Substitutions in a nanobody against a MarR-type protein

The target is an HTH marR-type domain-containing protein from an unclassified Limnohabitans.

Target sequence: MQKNLDSFLPILLENAHRHLNQLLTQALAAEGMQPDYWRVLFVLGDEKGRTMGDLAESLGMNPPKVSKLMDKMVSKGLVLRNADGQDSRRVLAYITDKGLTTLERMSSPVENFEAQLEAKLGATSHKQLQKILIKLQKDFSS

Starting nanobody, numbered sequentially along its chain: EVQLVESGGGVVQPGGSLRLSCVASRITVSDNYMAWYRQTPGNQRDWLATISRKGRLSYADSVKGRFTVSRDNAKNTVYLQMNSLRPEDTALYYCRDFFDFYWGQGTLVTVSS

Modelled complex:
Amino acid sequence: MQKNLDSFLPILLENAHRHLNQLLTQALAAEGMQPDYWRVLFVLGDEKGRTMGDLAESLGMNPPKVSKLMDKMVSKGLVLRNADGQDSRRVLAYITDKGLTTLERMSSPVENFEAQLEAKLGATSHKQLQKILIKLQKDFSS
Amino acid sequence: EVQLVESGGGVVQPGGSLRLSCVASRITVSDNYMAWYRQTPGNQRDWLATISRKGRLSYADSVKGRFTVSRDNAKNTVYLQMNSLRPEDTALYYCRDFFDFYWGQGTLVTVSS
Repeated sequence: MQKNLDSFLPILLENAHRHLNQLLTQALAAEGMQPDYWRVLFVLGDEKGRTMGDLAESLGMNPPKVSKLMDKMVSKGLVLRNADGQDSRRVLAYITDKGLTTLERMSSPVENFEAQLEAKLGATSHKQLQKILIKLQKDFSS
Repeated sequence: EVQLVESGGGVVQPGGSLRLSCVASRITVSDNYMAWYRQTPGNQRDWLATISRKGRLSYADSVKGRFTVSRDNAKNTVYLQMNSLRPEDTALYYCRDFFDFYWGQGTLVTVSS
């Protein structure tokens, strides 16, 4: 029997994350969007410029992955890169008006995704799971 | 903790108007990206309108031209002026910080003849 590996918490979390990400991908598909694009738009949505390093840190991605993601999003007109007005050697990423409009359109499918998850888990379990995951991140982060 | 209290809902006939209010505490509405949503029974919450920190206004197609978002910074309040109301506008209306996943109780709007 292979039951022990499937109950091992790191594997449970990996499998749960993969399943939730597939569901989020489906929720965003109608708008031609994927979770990584939405995450970039969300982080940039406050219209404060961010360096590629700041963006990589916020997204939990390595810099080469962020660079490729940003290239795709620039080509779609969702974001842009400009020299910093205060320091021309710094390049800052910004959300565009098209990016803001897209982010606003995504909020309904994202809210629906969260509501469906809550409905399936139950409100109490959903809230407890969030608390447990937040605690796990805080207690083991470095 | 951030608290947003919606009010101004009620019963109105088709073609009527209502103004909803959203009073904020622990955040300043002019420093944040504030938004209105609505939810009909058994359905998802739908984004309706946004007012950004810089005053950029944006509206969902279903309400553009009929609804107007505004704010009063002295009262730390965001408004939704709803005109030409239709039966399909019947919903529970919420305001929130657009970048926050927390919901208040909302205010009920019923449009019926």

Every structure and outcome here is a computed view of the interface, and none comes from a laboratory measurement.

The first mutant carries the binder substitutions p.Ser58Gly in CDR2 and p.Phe99His in CDR3. Ser58 hydrogen-bonds to target Glu104, while Phe99 rests against target Phe42, Gly45 and Leu103. The mutant's affinity is estimated to be higher than that of the starting design, and it becomes the running best. Gly58 only grazes Glu104. His99 loses Leu103 but keeps the other contacts and hydrogen-bonds to the Phe42 backbone. New hydrogen bonds also join binder Tyr37 to target Ser107, and binder Ser52 and Arg53 to target Glu47. The nanobody may settle more closely, though neither substitution can be credited alone.

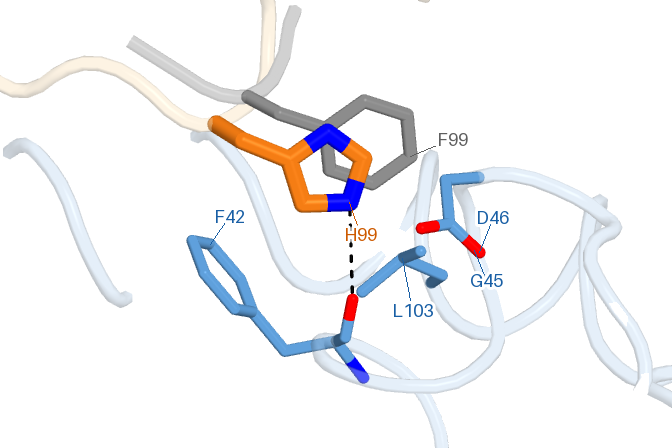
The p.Phe99His site beside target Phe42, Gly45 and Leu103, with the old side chain gray, the new one orange and target residues blue. The close-ups each come from a single predicted structure, whose polar contacts are dashed; the text goes by what most predictions agree on, which may be fewer bonds.

The next mutant pairs p.Tyr33Lys in CDR1 with p.His99Gln. Tyr33 lies against target Leu100 and hydrogen-bonds to Glu104; His99 meets target Phe42 and Gly45. Predicted binding after these substitutions is reduced, and both are dropped. Lys33 forms a salt bridge with Glu104 but leaves Leu100, while Gln99 keeps the backbone bond and trades Gly45 for target Asp46. Binder Arg53 and Lys54 lose hydrogen bonds to target Glu47, which may outweigh the new charge pair.

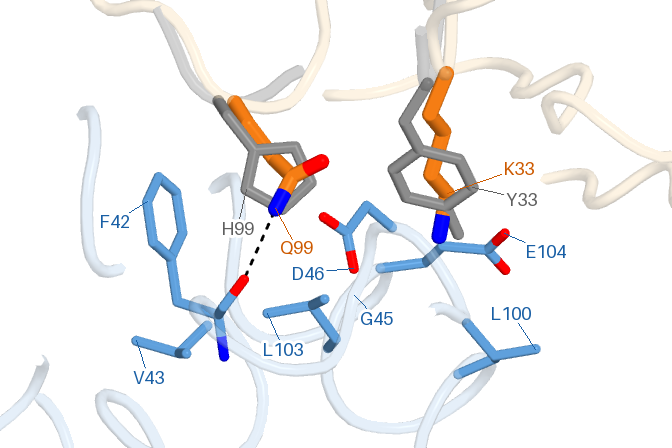
The p.Tyr33Lys and p.His99Gln sites with target Phe42, Asp46, Leu100 and Glu104.

Another mutant combines p.Arg56Lys in CDR2 with p.Phe101Ile in CDR3. Arg56 forms salt bridges with target Asp97 and Glu104, hydrogen-bonds to Thr101 and touches Leu100. Phe101 sits against target Trp38 and Phe42. One would expect this mutant to bind about as tightly as the running best, which stays unchanged. Lys56 preserves most of arginine's contacts, apart from the Asp97 salt bridge, while Ile101 leaves the aromatic pair. Lysine's positive charge and reach seem sufficient, and the aromatic contact appears dispensable in this combination.

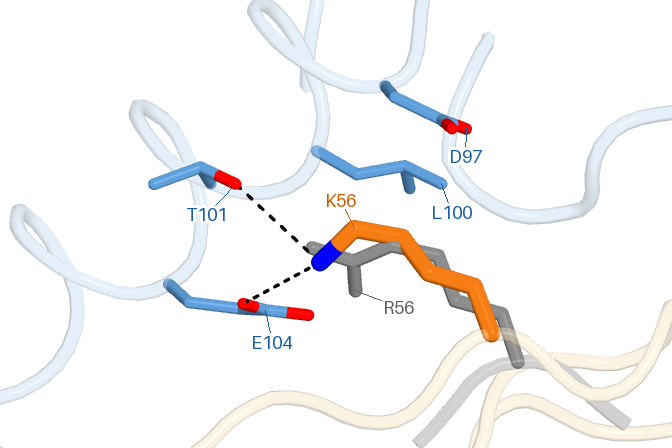
The p.Arg56Lys site with target Asp97, Leu100, Thr101 and Glu104.

The substitutions p.Ser52Met and p.Arg96Val replace a CDR2 serine bonded to target Glu47 and a CDR3 arginine paired with target Glu111. Together they are predicted to disfavor complex formation strongly, and neither is kept. No reliable arrangement of the complex emerges, so the new contacts are unknown. Methionine lacks serine's hydroxyl and valine cannot form a salt bridge, so either could be responsible.

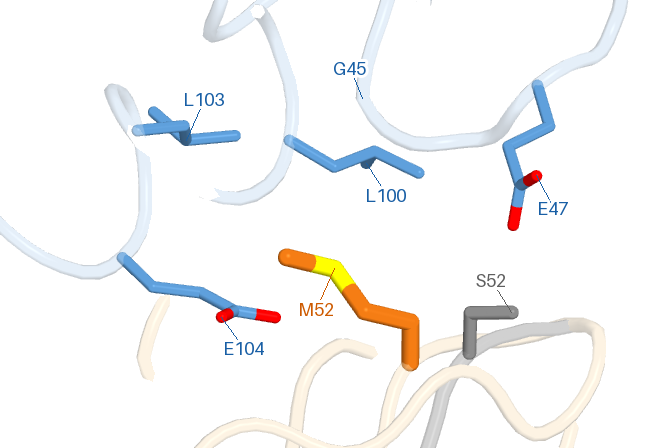
The p.Ser52Met site with target Glu47, Leu100 and Leu103.

Next come p.Arg53Lys and p.Phe101Asp. Arg53, in CDR2, hydrogen-bonds to the backbone of target loop residues Asp46 and Glu47 and leans on Lys48; Phe101 meets target Trp38 and Phe42. Affinity is estimated to be lower than that of the running best, which stands. Lys53 puts its positive charge near that of Lys48, Asp101 finds no lasting partner, and binder Lys54 lets go of Glu47. A loosened hold on the target loop plausibly contributes.

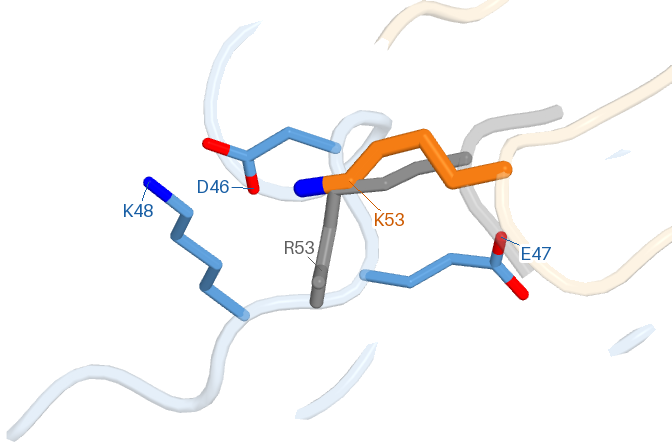
The p.Arg53Lys site with target Asp46, Glu47 and Lys48.

Within CDR3, p.Phe98Val accompanies p.Tyr102Phe. Phe98 covers target Leu103, Glu104 and Ser107 on a helix, whereas Tyr102 only brushes target Gln130. Modelled binding after this pair is greatly reduced, and the pair is discarded. Val98 leaves the helix and merely skims target Phe42, and Phe102 has no stable contact. A new salt bridge between binder Arg45 and target Glu111 does not compensate. Loss of the broad Phe98 ring is the likelier cause, although it is not tested alone.

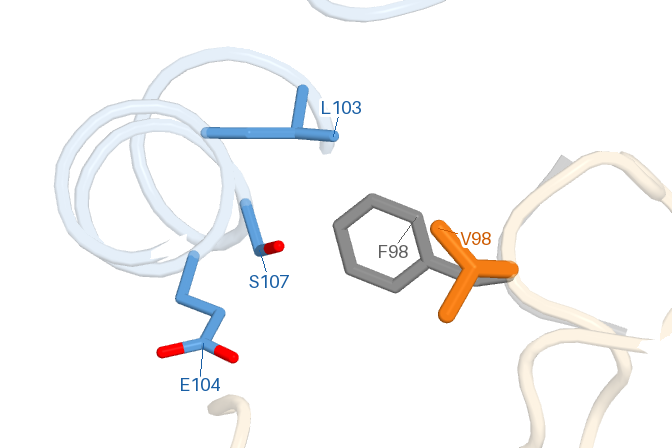
The p.Phe98Val site with target Leu103, Glu104 and Ser107.

The following mutant joins p.Thr50Tyr to p.Phe98Val. Thr50, in CDR2, touches and hydrogen-bonds to target Glu104, on the helical patch that Phe98 covers. One would expect far weaker binding than with the running best, so neither change is retained. The nanobody cannot be placed with confidence. Tyrosine may crowd Glu104 while valine leaves the neighboring surface uncovered.

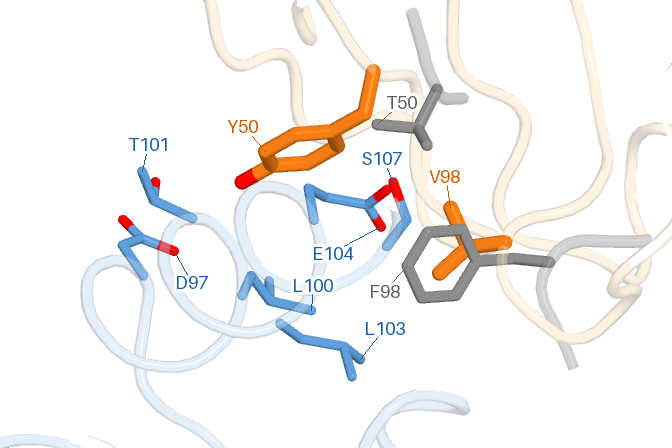
The p.Thr50Tyr and p.Phe98Val sites with target Leu100, Leu103, Glu104 and Ser107.

With p.Ser52Leu and p.Arg56Tyr, the residues replaced are the serine bonded to target Glu47 and the arginine spanning target Asp97 and Glu104. The pair is predicted to work heavily against complex formation and is set aside. The modelled complex is too uncertain to show contacts, but removing a hydroxyl and a positive charge probably suits this acidic surface poorly.

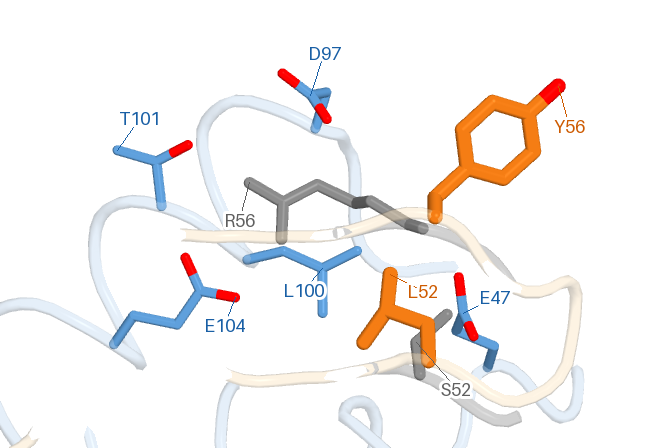
The p.Ser52Leu and p.Arg56Tyr mutant overlaid on the earlier design's pose, with target Glu47, Asp97 and Glu104.

The substitutions p.Thr50Ala and p.Arg56Asn both alter partners of target Glu104, one hydrogen-bonded and the other salt-bridged. Estimated affinity is far below that of the running best, which remains in place. No dependable binding geometry is found. Alanine's side chain cannot hydrogen-bond and asparagine is short and neutral, so the glutamate may be left poorly matched.

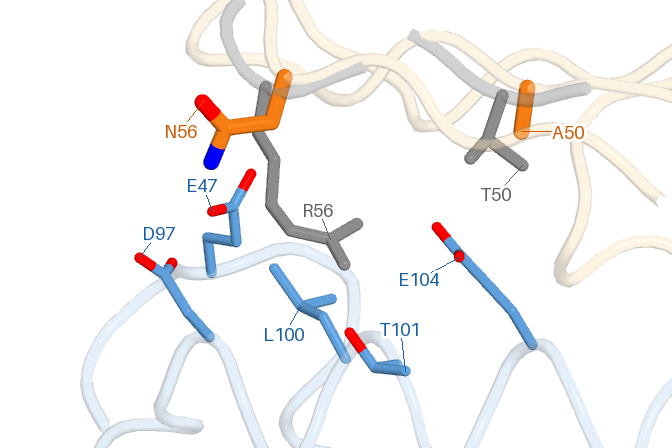
The p.Thr50Ala and p.Arg56Asn sites with target Asp97, Thr101 and Glu104.

A further mutant carries p.Arg56His and p.Gly58Thr. Arg56 reaches target Asp97 and Glu104, while Gly58 scarcely meets the latter. Computed binding after these changes is sharply reduced, and they are not carried forward. The nanobody's position is unresolved. Histidine is shorter than arginine and mostly uncharged, and branched threonine may obstruct a close approach to the helix.

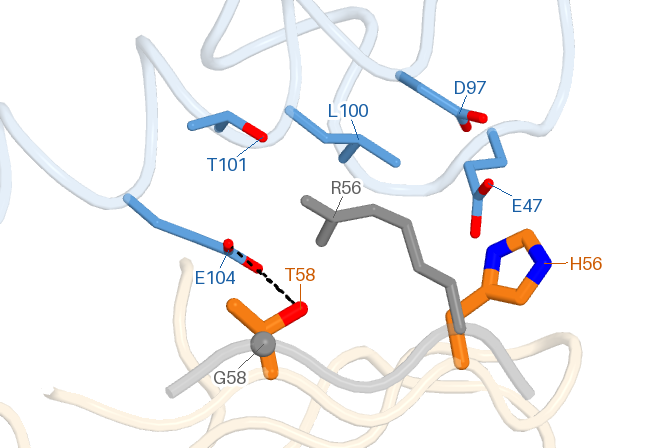
The p.Arg56His and p.Gly58Thr sites with target Asp97, Thr101 and Glu104.

The pair p.Arg53Lys and p.Gly58Glu changes the arginine holding the backbone of target Asp46 and Glu47, and the glycine beside target Glu104. One would expect this mutant to bind much more weakly than the running best, and it is dropped. No trustworthy contacts can be assigned. Glu58 could repel Glu104, adding to any cost of lysine at the loop.

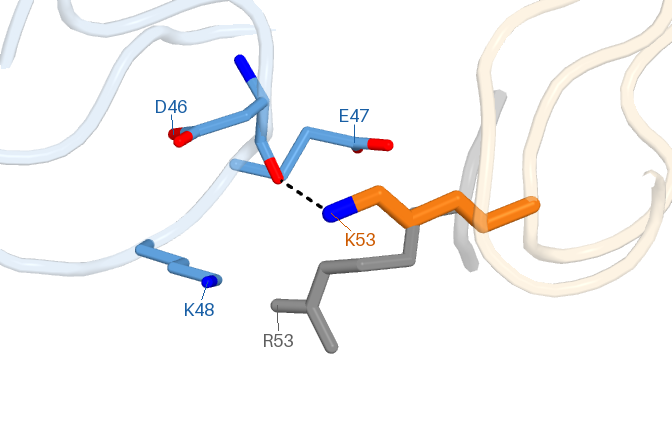
The p.Arg53Lys site beside target Asp46, Glu47 and Lys48.

In p.Arg56Pro with p.Gly58Ile, the changes fall on the arginine paired with target Asp97 and Glu104 and on the nearby glycine. They are computed to disfavor complex formation greatly, and the running best stays. With no credible placement, the reason is conjectural: proline removes the charge and constrains the backbone, while isoleucine adds bulk.

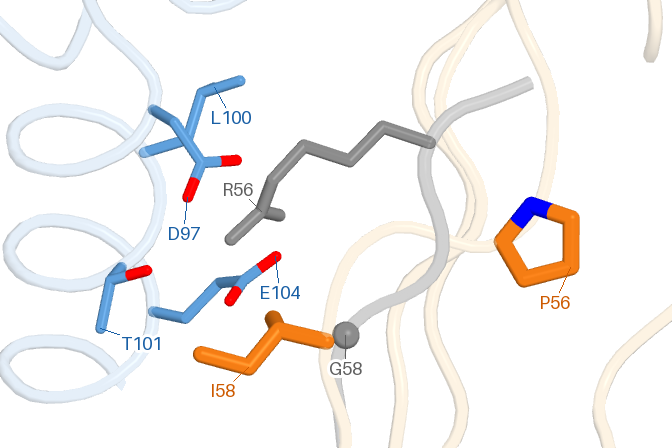
The p.Arg56Pro and p.Gly58Ile mutant overlaid on the earlier design's pose, with target Asp97, Leu100 and Glu104.

The next mutant has p.Ser52Asp and p.Phe101His, at positions that contact target Glu47 and the target's Trp38 and Phe42, respectively. Its affinity is estimated to be much lower than that of the running best, and it is not adopted. The interface is left undefined. Since isoleucine appears tolerated at binder position 101, suspicion falls mainly on repulsion between Asp52 and Glu47.

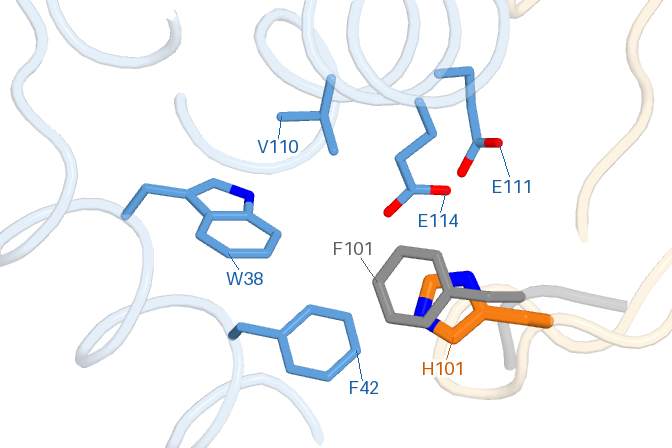
The p.Phe101His site with target Trp38, Phe42, Val110 and Glu111.

Another combines p.Tyr33Met with p.Ser52Thr. Tyr33 touches target Leu100 and bonds to Glu104, and Ser52 bonds to target Glu47. Predicted binding after these substitutions is improved, and the mutant becomes the running best. Met33 gives up tyrosine's contacts to lie against target Leu103. Thr52 keeps the hydrogen bond and also nestles against Glu47 and Leu100. Added nonpolar contact with the hydroxyl at position 52 preserved may explain the gain, though the two contributions cannot be separated.

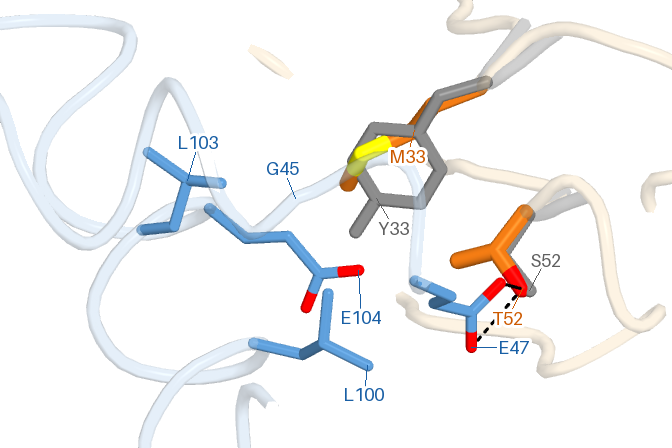
The p.Tyr33Met and p.Ser52Thr sites with target Glu47, Leu100 and Leu103.

On that background come p.Arg53Phe and p.Gly58Ser. Arg53 bonds to the backbone of target Asp46 and Glu47, and Gly58 lightly touches target Glu104. One would expect far weaker binding than with the running best, and both are rejected. Phe53 lies along the target loop without arginine's hydrogen bonds, while Ser58 regains its bond to Glu104. Binder Lys54 loses its backbone bond to Glu47, and binder Thr52 parts from target Leu100. Surface contact apparently cannot replace the hydrogen bonding at this loop, although serine may share the blame.

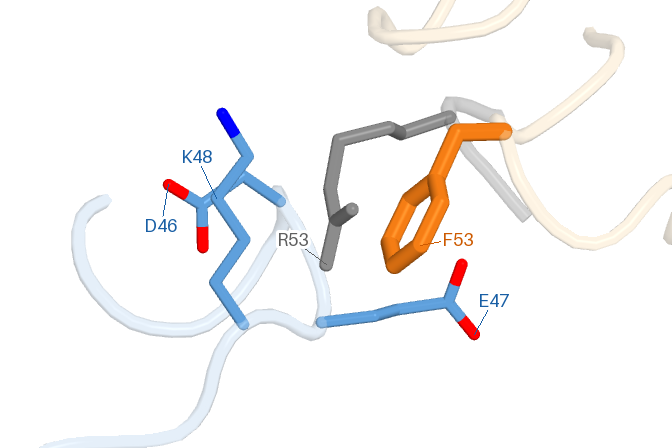
The p.Arg53Phe site with target Asp46, Glu47 and Lys48.

The best design overall carries p.Tyr33Met, p.Ser52Thr, p.Ser58Gly and p.Phe99His. It is predicted to bind far better than the starting nanobody, through a confidently modelled interface.

Final sequence: EVQLVESGGGVVQPGGSLRLSCVASRITVSDNMMAWYRQTPGNQRDWLATITRKGRLGYADSVKGRFTVSRDNAKNTVYLQMNSLRPEDTALYYCRDFHDFYWGQGTLVTVSS

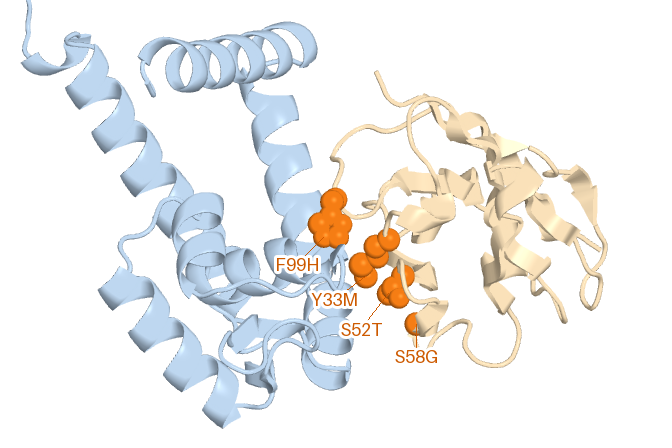
The whole final complex, with the target pale blue, the binder pale orange and side chains that differ from the start as orange spheres.

The predictions favor a binder that meets this target's acidic residues with positive charges and small hydroxyl-bearing side chains. Binder Thr50 and a long cation at position 56, arginine or lysine, engage target Glu104, while binder Arg96 pairs with target Glu111. Binder Thr52, Arg53 and the backbone of Lys54 hold the target loop around Glu47, and binder His99 bonds to the backbone of target Phe42. Binder Phe98 and Met33 supply nonpolar cover for target Leu103. Glycine is favored at binder position 58, while position 101 seems more permissive.

Because every substitution comes in a pair, the cautions about single binder positions remain inferences. The predictions disfavor bulky or acidic residues at 52 and 58, neutral residues at 56 and 96, a small side chain at 98, and replacements of Thr50 or Arg53 that sacrifice their hydrogen bonds.